# Reshaping a nanobody against a Paenibacillus LytTR domain protein

The surface covered by this nanobody ran from the target's N-terminal segment across a short helix and into a loop with consecutive prolines. It offered hydrophobic side chains and exposed backbone, with charged residues along the edge. The target was a LytTR family DNA-binding domain-containing protein from Paenibacillus. All structures and binding effects described here were predicted by computer, not measured in a laboratory.

Target sequence: MSISIKGNILIVKRKDKIVFVPIERIYFIERQNQKTYIHQENEVTDSRLLLKELFVILPPNFKRLHKSFIVNFKRIQELVPVNDHIFEARYKGGKVALVSKKLCMDMIEGFEQMENGKEEHSN

Starting nanobody: QVQLQESGGGLVQAGGSLRLSCAASGRTSSIKAMGWFRQAPGKEREFVATVVLSDGITVYADFVKGRFTLSRDNAKNMVYLQMNSLKPEDTAVYYCGAKKALYYVINSEYYDYWGQGTQVTVSS

The two are predicted to dock like this:
Amino acid sequence: MSISIKGNILIVKRKDKIVFVPIERIYFIERQNQKTYIHQENEVTDSRLLLKELFVILPPNFKRLHKSFIVNFKRIQELVPVNDHIFEARYKGGKVALVSKKLCMDMIEGFEQMENGKEEHSN
Amino acid sequence: QVQLQESGGGLVQAGGSLRLSCAASGRTSSIKAMGWFRQAPGKEREFVATVVLSDGITVYADFVKGRFTLSRDNAKNMVYLQMNSLKPEDTAVYYCGAKKALYYVINSEYYDYWGQGTQVTVSS
Repeated sequence: MSISIKGNILIVKRKDKIVFVPIERIYFIERQNQKTYIHQENEVTDSRLLLKELFVILPPNFKRLHKSFIVNFKRIQELVPVNDHIFEARYKGGKVALVSKKLCMDMIEGFEQMENGKEEHSN
Repeated sequence: QVQLQESGGGLVQAGGSLRLSCAASGRTSSIKAMGWFRQAPGKEREFVATVVLSDGITVYADFVKGRFTLSRDNAKNMVYLQMNSLKPEDTAVYYCGAKKALYYVINSEYYDYWGQGTQVTVSS
């Protein structure tokens, strides 16, 4: 596996270099054309790792609410409905990710069930 | 509730091998990931490796560097840690942990269940 975490830093091993990505600087992670793009405050780092591989190592403020995105809820500036099915998650610098309304609603219902002391539903 | 029982620890010479096992019992259907942490005296519990039970995605700590292999047997509710090329620095109590959620598998604070631990001692 070409990914690891040490402290709050995501270590992304690439063919030509090792990239150190502070987790708190990550806006969102996007899967496109068999590549994964880690969108940060000032740069984008790419990887061949799958979203499901990244998701399991990230802290809980990262949510998988769209098949092609993992979003950092701590960094979202706006969550804007764009149609009946999709929110845009808008970040600083005009960066945008997508969030499924259905998955967002399922997540909220899961939190309500967890609040009543029952089994947690994973994102 | 879920109970976890580790086995397979012991004393081994540097360069040797050990295989740790962890058996889960009780309400095991609630568990989404199982893994291993270790703790040397005076240190905090350190992530070693974890496997996602549904699809076999496995995450290893950096220090493993291919020396350890984590595997699972879902039918028996078991995970195994094959430890090769052991070094004195690997000496620790190894704990099996289990999670009900699939995020942050590298952080011990997010594990729901723990075993009692098994001692691994690697002599030079």

Residues are numbered sequentially along each chain, not by an antibody scheme. In the starting model, the binder's CDR3 lay along target residues V56 to P60 and reached target I5. CDR2 touched target M1, K52, E53 and I57, while binder D62 and K100 formed salt bridges with target K13 and E119, respectively. Each trial was compared with the parent sequence, meaning the best design up to that point.

## Trial 1: V105→W

The modeled complex suggested that V105→W loosened binding relative to the parent sequence. In CDR3, the valine had rested against target V56 and shared a backbone hydrogen bond with it. The tryptophan variant could not be placed reliably on the target. A large indole may be hard to accommodate where the main chains approach so closely.

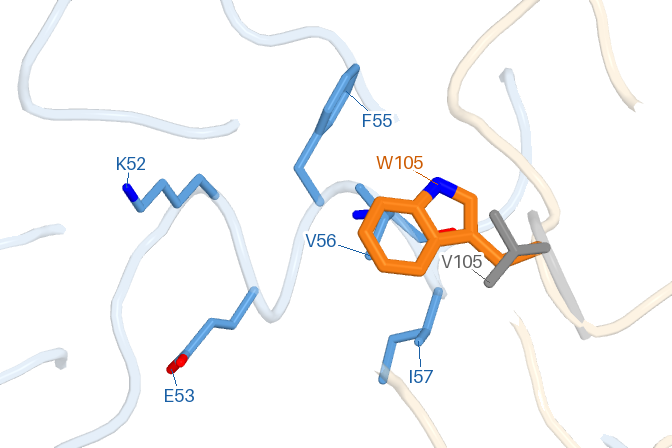
V105→W is laid onto the earlier design's pose near target K52, E53, F55, V56 and I57, with the old side chain gray, the new one orange and target residues blue. Only one of the repeated predictions is pictured each time, with dashes for its possible hydrogen bonds; some don't hold up in repeat predictions, and the text doesn't count them.

## Trial 2: I57→R

The I57→R variant was predicted to bind less strongly than the parent sequence. This CDR2 isoleucine had leaned on target K52 and E53, and with arginine no dependable binding mode emerged. Arginine could in principle pair with the glutamate, but it would also bring positive charge near the lysine, which may have been the problem.

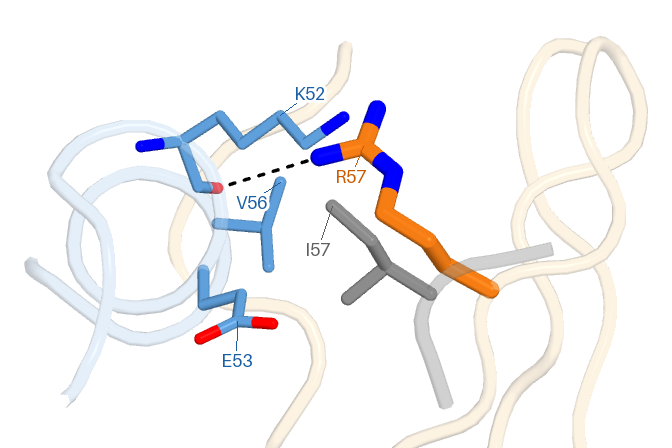
I57→R is shown with target K52, E53 and V56.

## Trial 3: Y103→R

The Y103→R variant gained a great deal of predicted affinity. Both side chains at this CDR3 position touched target P60, but the nanobody as a whole shifted. Binder T58 gained a backbone hydrogen bond with target I3, binder V59 met I3 as well, and binder Y60 settled against target S2.

The benefit may therefore have come from closer engagement of the target's first strand, although the contacts did not reveal why arginine prompted the move. This variant became the parent sequence.

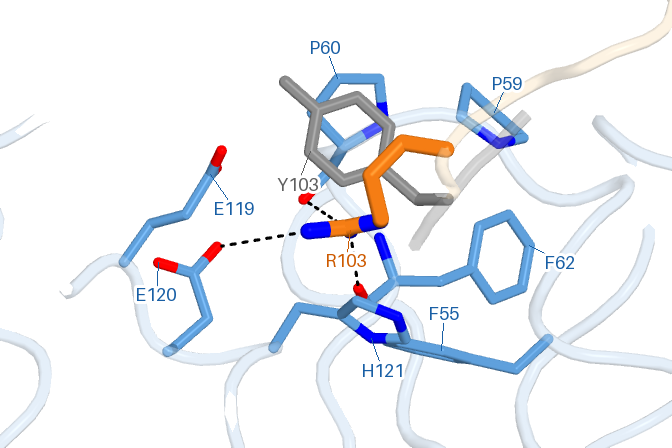
Y103→R is shown with target F55, P59, P60, F62 and E119 to H121.

## Trial 4: Y104→V

Y104→V was computed to be highly detrimental. The CDR3 tyrosine had hydrogen-bonded to target N8 and lain against N8, L58 and P59, while its backbone bonded to that of target V56 and L58. With valine, the complex had no trustworthy arrangement. Valine lacks both the broad ring and the hydroxyl, so it probably could not span this site.

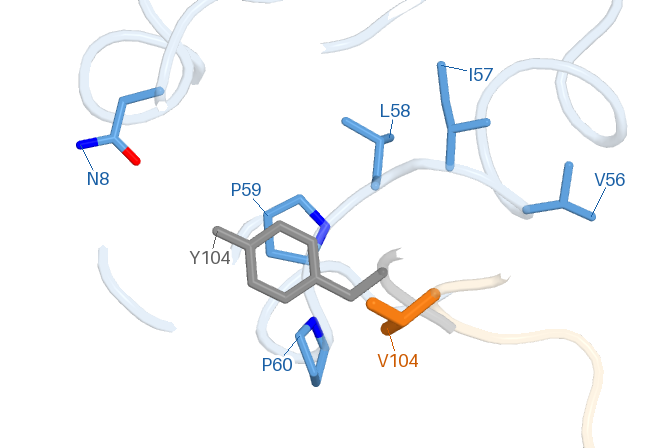
Y104→V is shown with target N8 and V56 to P60.

## Trial 5: Y104→I

Predicted affinity after Y104→I stood far below that of the parent sequence, and the nanobody's placement was again uncertain. Isoleucine is larger than valine, yet it offers neither a flat face for target P59 nor a polar tip for target N8. Hydrophobicity alone was apparently not enough here.

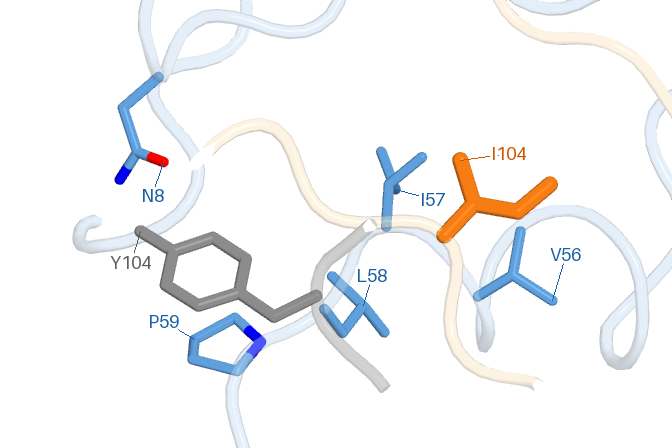
Y104→I is laid onto the earlier design's pose near target N8 and V56 to P59.

## Trial 6: V59→F

Relative to the parent sequence, V59→F made the modeled interaction much weaker. The CDR2 valine had nestled among target I3, I5 and I57, where the first strand meets the helix. The phenylalanine variant found no convincing fit. The ring suited the greasy character of the site, so its size or shape was the likelier obstacle.

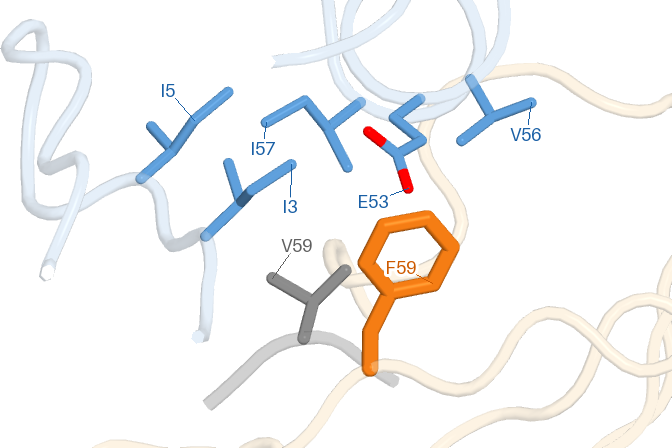
V59→F is shown with target I3, I5, E53, V56 and I57.

## Trial 7: I57→V + V105→I

The model suggested that I57→V + V105→I greatly loosened binding. Binder I57 had touched target E53, and binder V105 had held target V56 through both side chain and backbone. One swap removed a carbon and the other added one, yet the resulting complex could not be modeled with confidence. The fit may be exacting, but neither swap could be blamed individually.

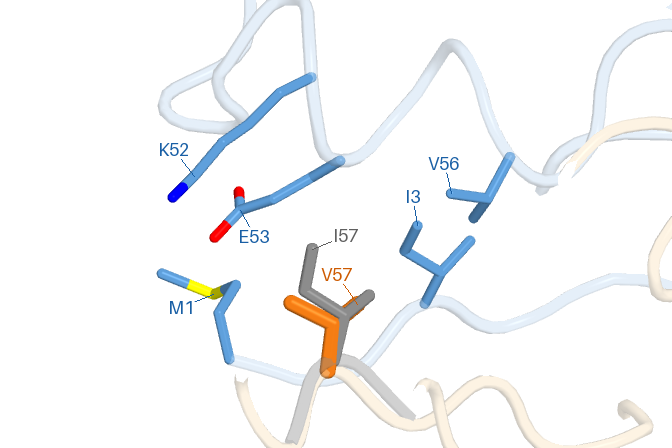
I57→V is laid onto the earlier design's pose near target M1, I3, K52, E53 and V56.

## Trial 8: V52→L + R103→N

The V52→L + R103→N variant was expected to bind far less strongly than the parent sequence. V52 in CDR2 had only grazed target V56, while binder R103 had lain against target P60. No reliable pose remained. Leucine might have crowded the helix, or the short asparagine might have covered the proline poorly; this trial could not separate the two.

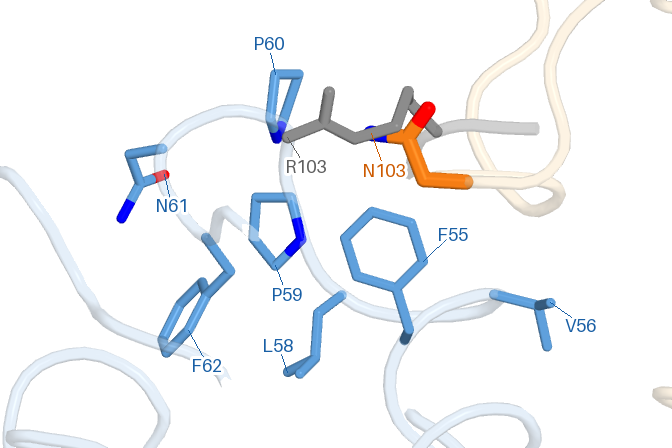
R103→N is shown with target F55, V56 and L58 to F62.

## Trial 9: L102→I + R103→H

The L102→I + R103→H variant lost much of its predicted affinity. L102 in CDR3 had brushed target F55 and V56, beside the contact between binder R103 and target P60. The variant's position on the target was unresolved. Branching closer to the backbone at 102 could have altered the loop, but the histidine could equally have been responsible.

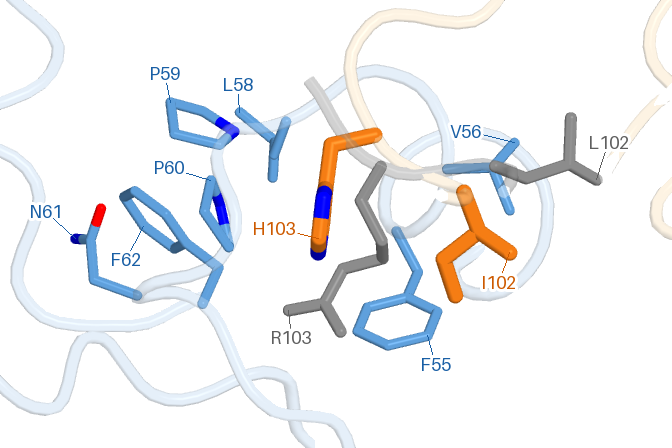
L102→I + R103→H is shown with target F55, V56 and L58 to F62.

## Trial 10: V59→Y

V59→Y was predicted to be detrimental. The tyrosine kept the valine's contacts with target I3, I5 and I57, added target V56, and hydrogen-bonded to the backbone of target E53. That bond may explain why tyrosine fared less badly than phenylalanine. Both rings nevertheless trailed valine, suggesting that extra contacts did not repay the cost of bulk in this hollow.

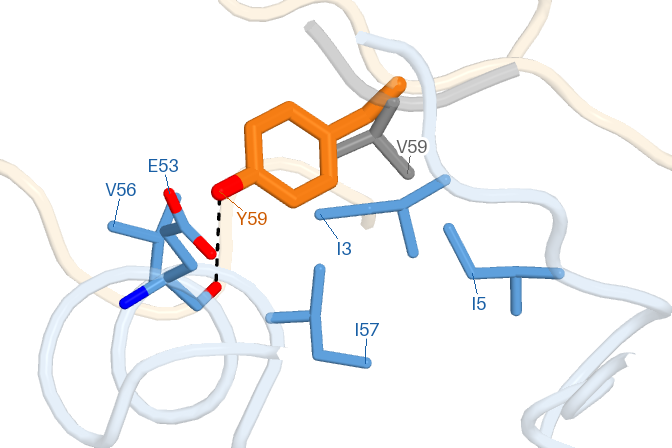
V59→Y is shown with target I3, I5, E53, V56 and I57.

## Trial 11: I106→W

Computed affinity after I106→W stood below that of the parent sequence. The CDR3 isoleucine had sat against target I5 and I57. Tryptophan retained these, extended to target G7, N8 and I23, and hydrogen-bonded to the backbone of target I57. Meanwhile, binder Y104 lost its hydrogen bond to target N8. The indole may have gained its ground at the expense of a valuable neighbor.

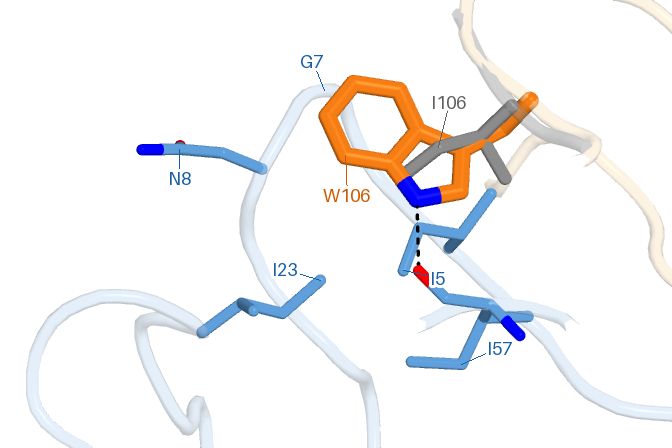
I106→W is shown with target I5, G7, N8, I23 and I57.

## Trial 12: A101→Y + I106→K

Relative to the parent sequence, A101→Y + I106→K made the predicted interaction far weaker. A101 in CDR3 had made no lasting contact, whereas binder I106 had occupied the patch formed by target I5 and I57. The variant did not dock convincingly. Burying a lysine charge between isoleucines would be costly, though the added tyrosine might also have disturbed the loop.

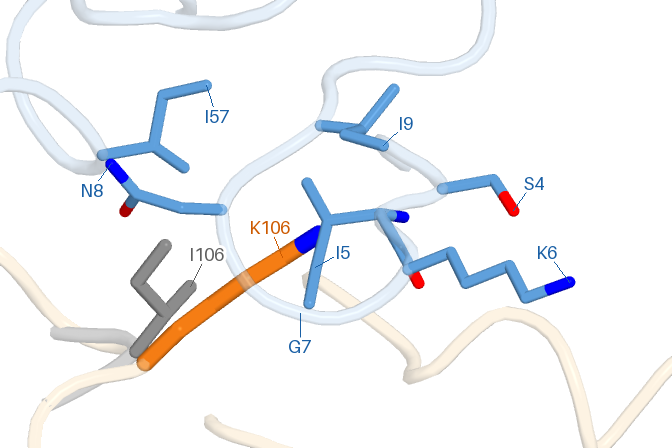
I106→K is laid onto the earlier design's pose near target S4 to I9 and I57.

## Trial 13: I57→M + Y104→M

Modeling suggested that I57→M + Y104→M loosened binding severely, and it gave no secure placement. The swaps replaced the isoleucine beside target E53 and the tyrosine linking target N8 to L58 and P59. Flexible methionine reproduces neither a ring nor a hydroxyl. The result agreed with the single swaps at 104, although the change at binder position 57 may have contributed.

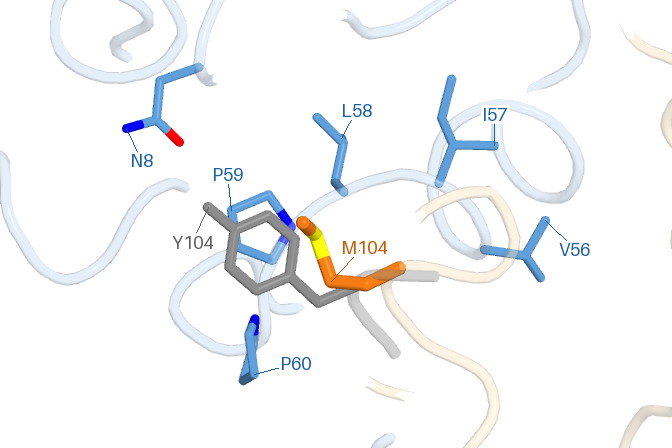
Y104→M is shown with target N8 and V56 to P60.

## Trial 14: S29→F + E109→D

The S29→F + E109→D variant was predicted to bind more strongly than the parent sequence. Neither position 29 in CDR1 nor position 109 in CDR3 touched the target consistently, before or after, so the contacts did not explain the gain. An indirect effect on loop shape was possible. Both swaps were carried forward into the new parent sequence.

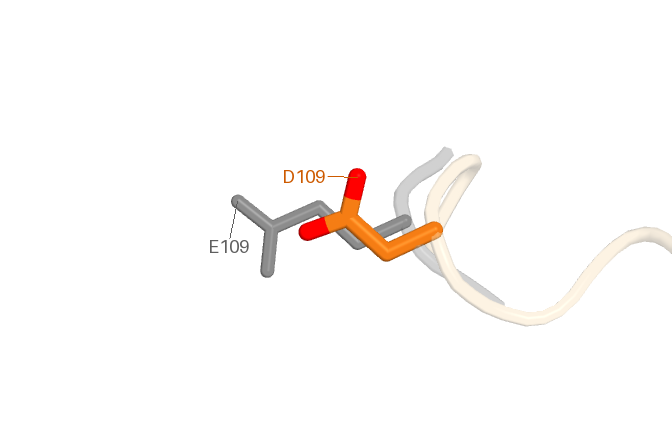
E109→D is shown with no target residue close enough to be drawn.

## Trial 15: R103→F + D109→N

The R103→F + D109→N variant gained predicted affinity. In the latest parent's model, R103 had touched target F55, P60 and N123 and hydrogen-bonded to the backbone of target P59, F62 and N123. Phenylalanine kept only the P60 contact, and position 109 still had no steady partner. Elsewhere, binder V59 picked up a contact with target I5 that this parent had lacked, and binder I57 lost one with target K52.

Arginine's hydrogen bonds thus appeared dispensable. An aromatic face suits proline, but the starting tyrosine had one too, and removing the charge at 109 may also have mattered. The pair was kept in the new parent sequence, with the credit undivided.

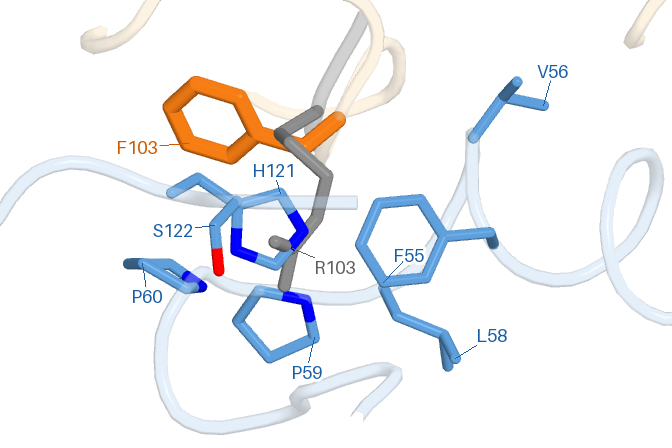
R103→F is shown with target F55, V56, L58 to P60, H121 and S122.

## Trial 16: F103→I + Y104→L

F103→I + Y104→L was computed to be strongly detrimental. The binder's adjacent rings had covered target L58, P59 and P60, with Y104 also bonding to target N8. Once both were aliphatic, no credible pose was found. Losing the tyrosine could have been sufficient, given the earlier trials, so the effect of isoleucine at 103 remained unknown.

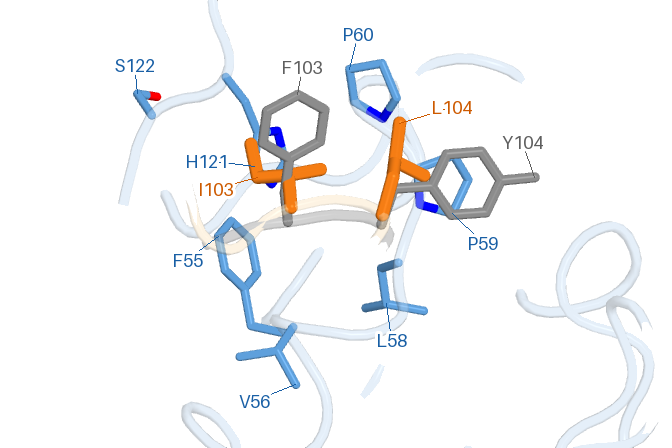
F103→I + Y104→L is laid onto the earlier design's pose near target F55, V56, L58 to P60, H121 and S122.

## Trial 17: V59→W + Y110→I

Predicted affinity after V59→W + Y110→I stood far below that of the parent sequence. Binder V59 had fitted among target I3, I5 and I57, and Y110 in CDR3 had flanked target P60. The variant's binding mode was indeterminate. Tryptophan plausibly overfilled a site where smaller rings had already done poorly, but the loss of Y110 could have added to the damage.

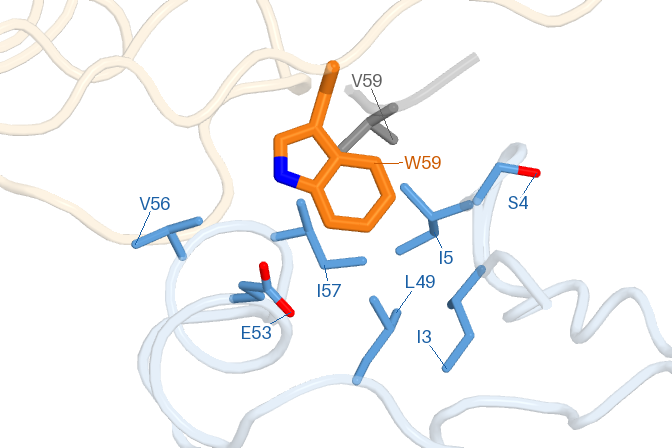
V59→W is shown with target I3 to I5, L49, E53, V56 and I57.

## The final design and what the target wants

The best design came from trial 15. It differed from the start by S29→F + Y103→F + E109→N and was predicted to bind far better, with a confidently modeled interface.

Final nanobody: QVQLQESGGGLVQAGGSLRLSCAASGRTFSIKAMGWFRQAPGKEREFVATVVLSDGITVYADFVKGRFTLSRDNAKNMVYLQMNSLKPEDTAVYYCGAKKALFYVINSNYYDYWGQGTQVTVSS

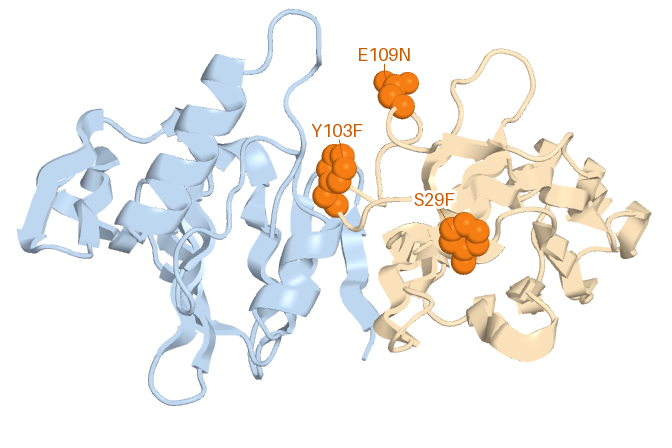
The whole final complex is shown with the target pale blue, the binder pale orange and the side chains that differ from the start as orange spheres.

The predictions favored a binder that engaged the target's backbone in two regions. Binder T58, Y60 and D62 hydrogen-bonded along the main chain of target M1, I3 and I5, while binder Y104 and V105 did so at target V56 and L58. Between these regions, target I3, I5 and I57 suited compact hydrophobic side chains: valine at binder position 59 and isoleucine at 106, with framework F47 also covering target I5.

At the proline loop, the models favored tyrosine at binder position 104, reaching from target L58 and P59 to N8. Target P60 was flanked by binder Y110 and by position 103, where arginine and phenylalanine each appeared in improved designs. Along the helix, the preferred design kept binder V105 against target V56 and binder I57 against target E53, with a salt bridge from binder D55 to target K52.

The predictions argued against aromatic bulk at binder positions 59, 105 and 106, arginine at 57, and aliphatic replacements for Y104. Lysine at 106 was also suspect, though it was tried only in a pair. On this surface, a close fit that preserved neighboring hydrogen bonds appeared to be worth more than a larger side chain with additional contacts.